Side-chain substitutions in a minibinder against a bacterial N-acetyltransferase

A leucine projecting from a helix marks the site considered here on ribosomal-protein-alanine N-acetyltransferase from an Acidobacteriota bacterium. Prolines, acidic residues and arginines surround it.

Target sequence: MEGRAPSSDKEKPPAVRRLRPGDVLAVSDIALRSPGAALWAPSDYERAASGECDGWVAEKNRRVVGFVIARRLADEMEILNLGVEPAARRRGTATRLLEAALKFGLRRGAKKAFLEVRASNTGAIAFYQRMSFGLEGRRPGYYTDPTEDALVLSRQLVSDSF

Starting minibinder, 81 residues: SEYEEIMKVFEALEKRLQKLVAETGGKNKRLNIMLYAVQLMKKFFEEKEGKFTEEDREEFRDFLRQAERHIKKVEEELEKQ

The binder covers this leucine, target L25, with I33, M34 and A37 from its second helix and F63, Q66 and H70 from its third. Each variant is made from the current lead, initially the starting design, and compared with it. All structures and effects on binding are computed rather than measured.

1. E59L replaces a glutamate in binder helix 3 that only grazes target R20 and G22. The prediction: a far worse binder. The variant cannot be placed reliably on the target, and such faint original contacts do not explain so large a loss. Possibly an acidic side chain suits the neighbourhood of target R20.

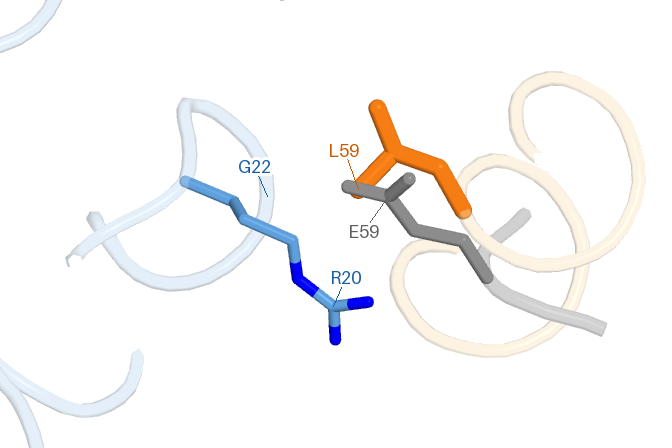
E59L near target R20 and G22, with the old side chain in gray, the new one in orange and target residues in blue. Dashes in these pictures mark polar contacts in a single prediction; the description keeps to bonds found in a majority of the models.

2. L40V+D62Y alters both helices: binder L40 in helix 2 rests against target V24 and E46, and D62 in helix 3 forms a salt bridge with target R62. With the pair applied, binding is predicted to be roughly maintained, and the current lead stays. V40 meets target S43 and E46, while Y62 hydrogen-bonds to target R17 and D23 and lies against R20 and G22. Binder E59 gains a salt bridge to target R20, but binder Y36 loses its hydrogen bond to target E46, so gains and losses may cancel.

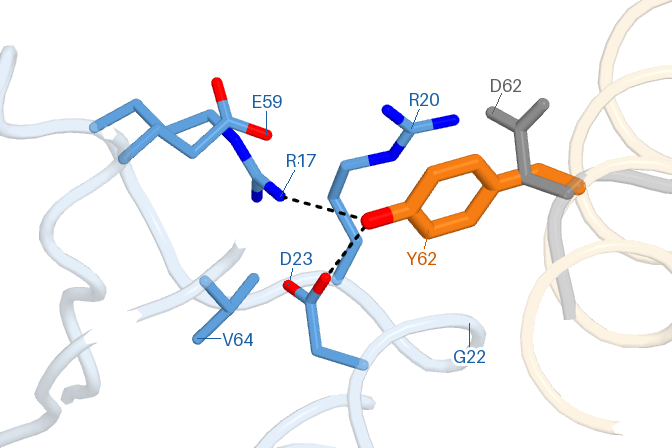
D62Y with target R17, R20, G22, D23, E59 and V64, the old binder superimposed on the new pose.

3. I33M+Q66H changes a helix 2 isoleucine nestled among target L25, S28, L32 and P42, and a helix 3 glutamine that also touches L25. The expectation is that the pair greatly weakens binding. No dependable arrangement of the complex emerges. Flexible methionine may fill the space less well than branched isoleucine, although the histidine could equally be responsible.

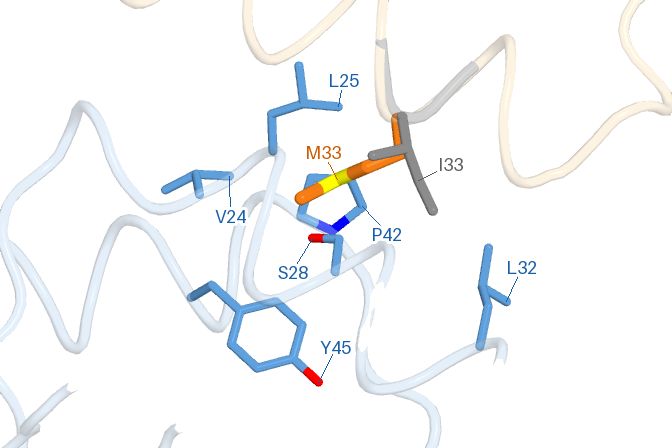
I33M among target V24, L25, S28, L32, P42 and Y45, the variant superimposed on the earlier design's pose.

4. M41T shortens a helix 2 methionine that lies over target P21 and G22. The computed result: a much worse binder. Its position on the target becomes uncertain. Threonine probably cannot reach the proline ring as methionine does, and it is also more polar and less favorable in a helix.

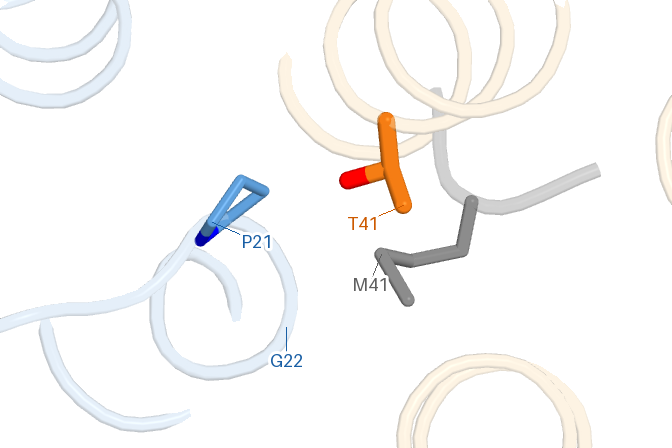
M41T beside target P21 and G22.

5. Y36F+L40W acts on helix 2, where Y36 contacts target P42 and S43 and hydrogen-bonds to E46, and binder L40 contacts target V24 and E46. With both applied, modelled binding is reduced. F36 lies against target P42, Y45 and E46 without the hydrogen bond, and W40 reaches target P21, V24 and A49. Binder I33 meanwhile loses target L32 and P42, which suggests that the new rings are accommodated at the expense of neighbouring packing.

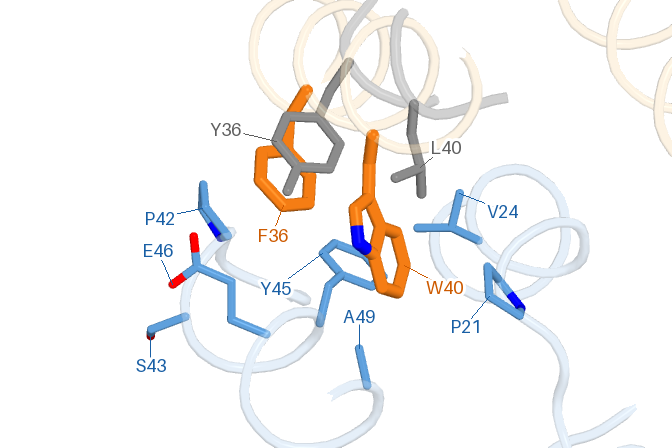
Y36F+L40W with target P21, V24, P42, S43, Y45, E46 and A49.

6. L40I+E59P replaces the binder leucine against target V24 and E46, and the binder glutamate at the fringe of target R20 and G22. The calculation suggests that this severely weakens binding, and it yields no trustworthy pose. Proline lacks a backbone amide hydrogen and may distort helix 3. Both replacements of binder E59 thus accompany large losses, though L40I may contribute here.

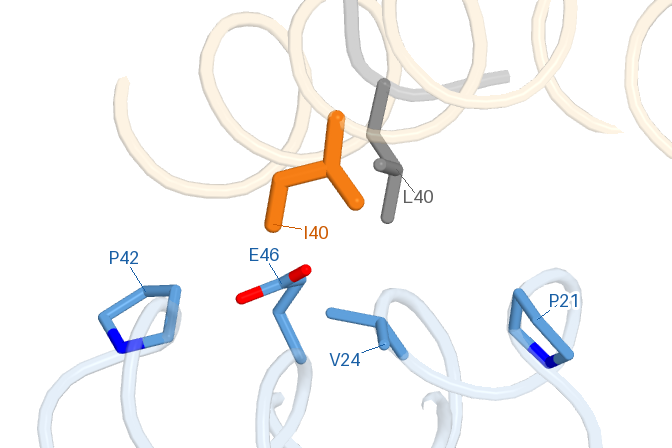
L40I with target P21, V24, P42 and E46.

7. I33K+L40I again changes the leucine touching target V24 and E46, now together with the isoleucine among target L25, S28, L32 and P42. The forecast: a far poorer binder. No reliable contacts can be assigned. Burying a lysine's charge among leucines and a proline is likely costly, but its effect cannot be separated from that of L40I.

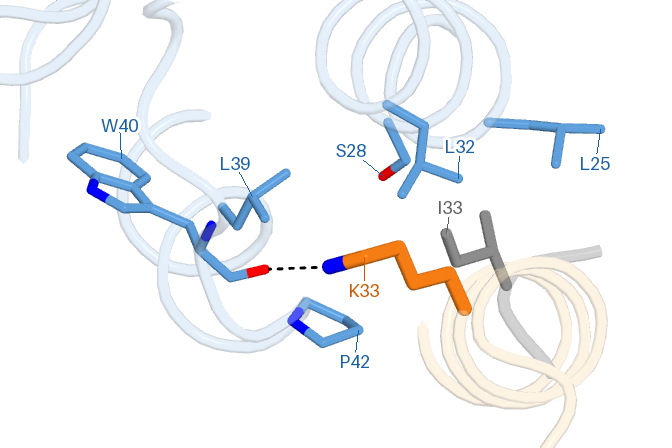
I33K with target L25, S28, L32, L39, W40 and P42.

8. Y36Q+E58Q removes the helix 2 tyrosine that contacts target P42, S43 and E46, and neutralizes a helix 3 glutamate that brushes target R62. With these applied, predicted binding is enhanced, and the variant becomes the current lead. Q36 retains only target P42, and Q58 remains marginal. Binder A37 and L40 now also reach P42, while binder M41 takes over target V24 from L40. A smaller residue at position 36 may let the helix settle onto the proline, though neither substitution is tested alone.

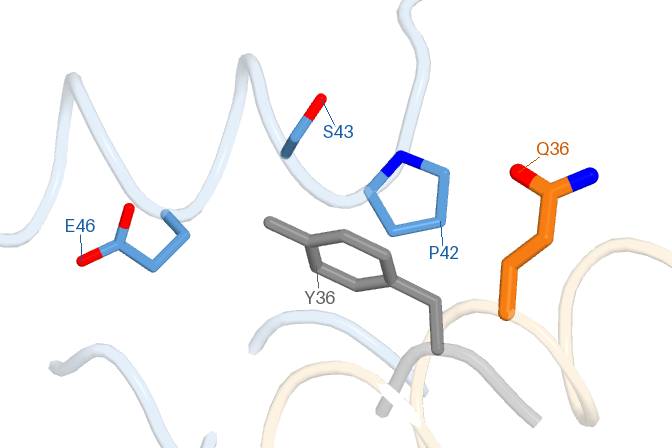
Y36Q beside target P42, S43 and E46.

9. Q58V replaces the newly introduced helix 3 glutamine, which scarcely reaches target R62. The expectation is that it strengthens binding, and it is carried forward in the current lead. V58 has no persistent contact with the target. Elsewhere, binder R30, M34 and L40 gain target R33, D29 and S43, respectively, while binder M41 loses target G22 and V24, and binder E59 loses a hydrogen bond to G22. The benefit appears indirect, and the contacts do not establish its cause.

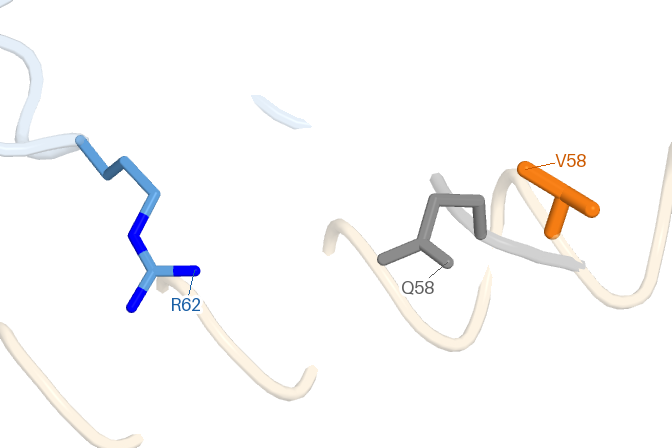
Q58V near target R62.

10. M34P+D62S exchanges a helix 2 methionine lying on target L25 and D29, and a helix 3 aspartate now close to the similarly charged target D23. The prediction: a much weaker binder. P34 keeps only target L25, S62 hardly meets target D23, and binder I33 loses target S28. Binder Q66 also loses a hydrogen bond to the backbone of target G22. A proline within the contact helix plausibly outweighs any relief of charge repulsion.

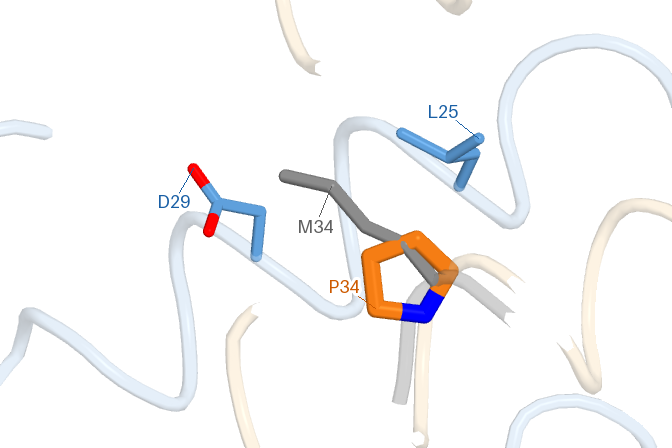
M34P with target L25 and D29.

11. Q66D+K73I alters helix 3, where Q66 hydrogen-bonds to target D23 and the G22 backbone, and binder K73 sits near the positive charge of target R63. With the pair applied, computed binding is about the same, and the current lead is retained. D66 only skims target L25 and A26, and I73 makes no lasting contact. The binder shifts: its M41, F44 and E59 gain target G22, P21 and R20, respectively, while its I33 loses target S28 and P42. The new contacts and the removal of a repulsion may offset the lost hydrogen bonds.

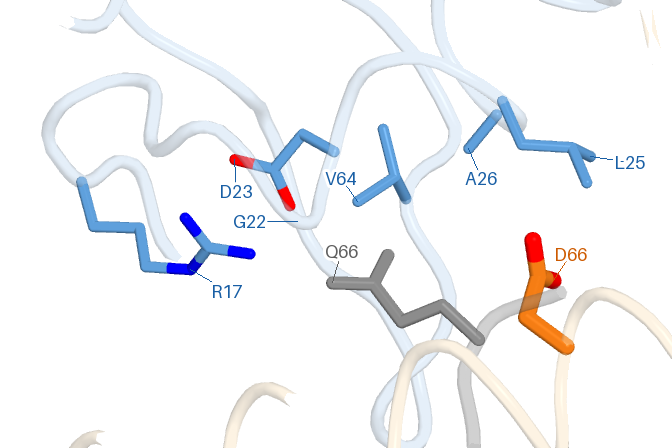
Q66D with target R17, G22, D23, L25, A26 and V64.

12. R30K replaces a helix 2 arginine that forms a salt bridge with target D29 and lies along L32 and R33. The model suggests that this sharply weakens binding. K30 keeps the salt bridge and target L32 but no longer touches R33. The pose moves, and binder I33, M34 and L40 lose target S28, D29 and S43, respectively. Charge alone seems insufficient here, and arginine's longer reach and flat guanidinium group may help hold the helix in position.

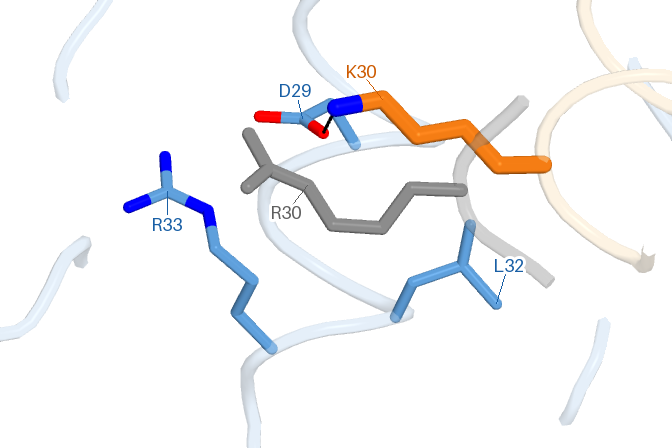
R30K with target D29, L32 and R33.

13. D62N+H70R changes the helix 3 aspartate near target D23 and a histidine on the same helix that rests on target L25 and A26. The computed result: a better binder, which becomes the current lead. R70 preserves the histidine's packing, forms salt bridges with target D29 and E85, and hydrogen-bonds to the backbone of target V64, as binder Q66 now does too. N62 only brushes target R17, G22 and D23. The new polar network probably outweighs the nearby positive charge of target R33, although removing the acid at binder position 62 may share the credit.

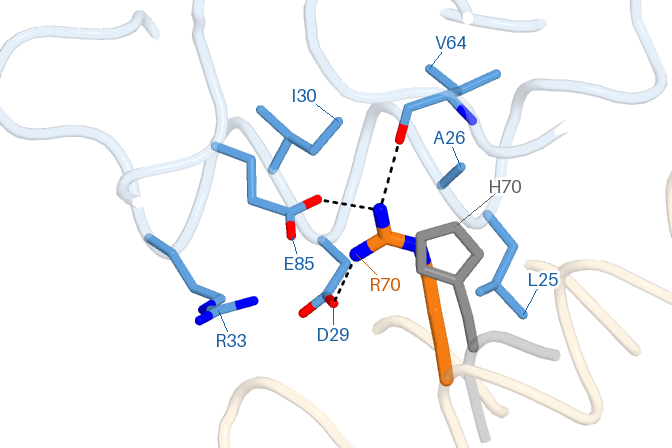
H70R with target L25, A26, D29, I30, R33, V64 and E85.

14. Q36E+L40Q affects helix 2, where Q36 touches target P42 and binder L40 spans target P42, S43 and E46. With both applied, binding is predicted to fall steeply. E36 still meets the target proline, but Q40 does not, and binder R30 loses its packing against target R33. Likely causes are the loss of nonpolar cover over the proline and an added negative charge in the vicinity of target E46.

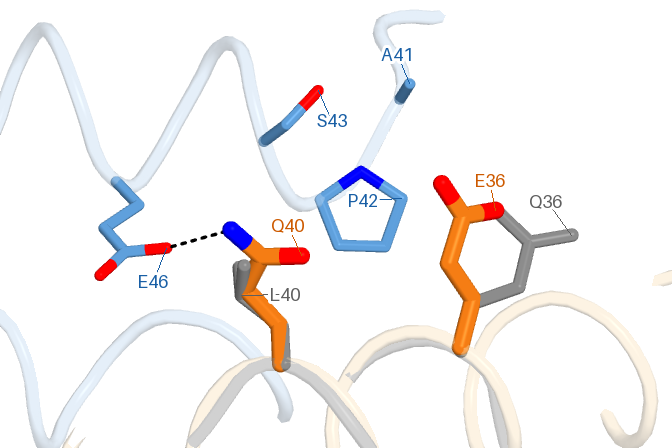
Q36E+L40Q with target A41, P42, S43 and E46.

15. M34W+Q66L replaces the helix 2 methionine on target L25 and D29, and the helix 3 glutamine bonded to target D23 and the V64 backbone. The expectation is that the pair greatly weakens binding. W34 keeps the methionine's partners and adds a hydrogen bond to target D29, but L66 finds no stable contact, and binder R30 and F63 lose target R33 and G22, respectively. The bulky indole may crowd the interface. Losing the glutamine's hydrogen bonds could also matter, although Q66D+K73I is tolerated in an earlier lead.

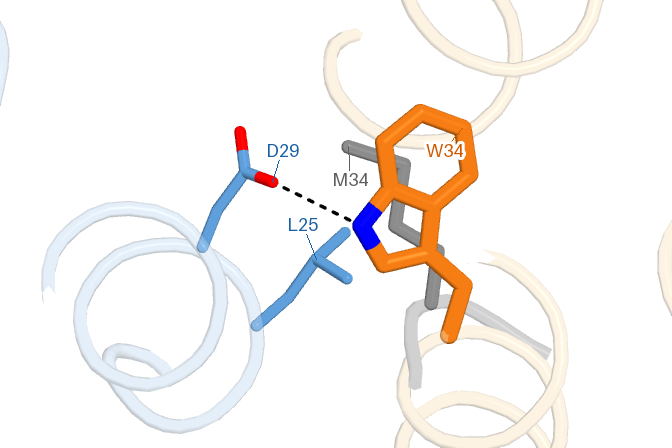
M34W with target L25 and D29.

The best design overall is variant 13, which carries Y36Q+E58V+D62N+H70R relative to the start. It is predicted to bind far better than the starting design, and its interface is modelled with confidence.

Final sequence: SEYEEIMKVFEALEKRLQKLVAETGGKNKRLNIMLQAVQLMKKFFEEKEGKFTEEDRVEFRNFLRQAERRIKKVEEELEKQ

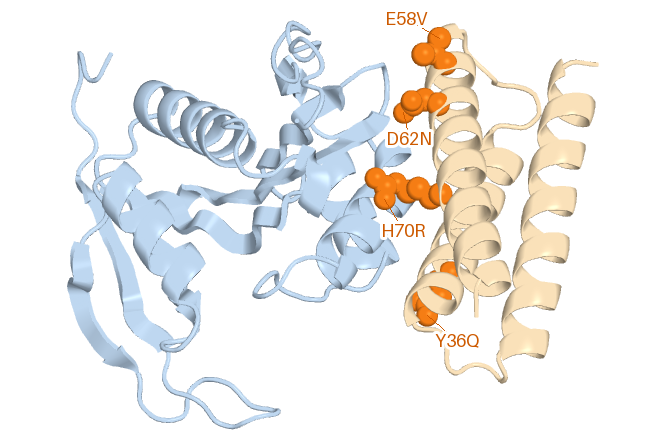
The final complex, with the target in pale blue, the binder in pale orange and side chains that differ from the start as orange spheres.

The predictions favor a binder that surrounds target L25 with nonpolar side chains, here M34, A37, F63 and A67, and covers the flanking prolines, with binder I33, A37 and L40 on target P42 and the long M41 on target P21. They also favor arginines at binder positions 30 and 70, both paired with target D29 and the latter with E85. Binder E59 and Q66 supply hydrogen bonds, although Q66 appears replaceable in some settings. Uncharged residues are preferred at binder positions 36, 58 and 62, with the caveat that only the valine at 58 is tested alone.

The clearest changes to avoid are lysine at binder position 30, threonine at 41 and leucine at 59. Paired substitutions argue, less decisively, against prolines within the contact helices, added charge at 33 or 36, a polar residue at 40, and tryptophan at 34 or 40.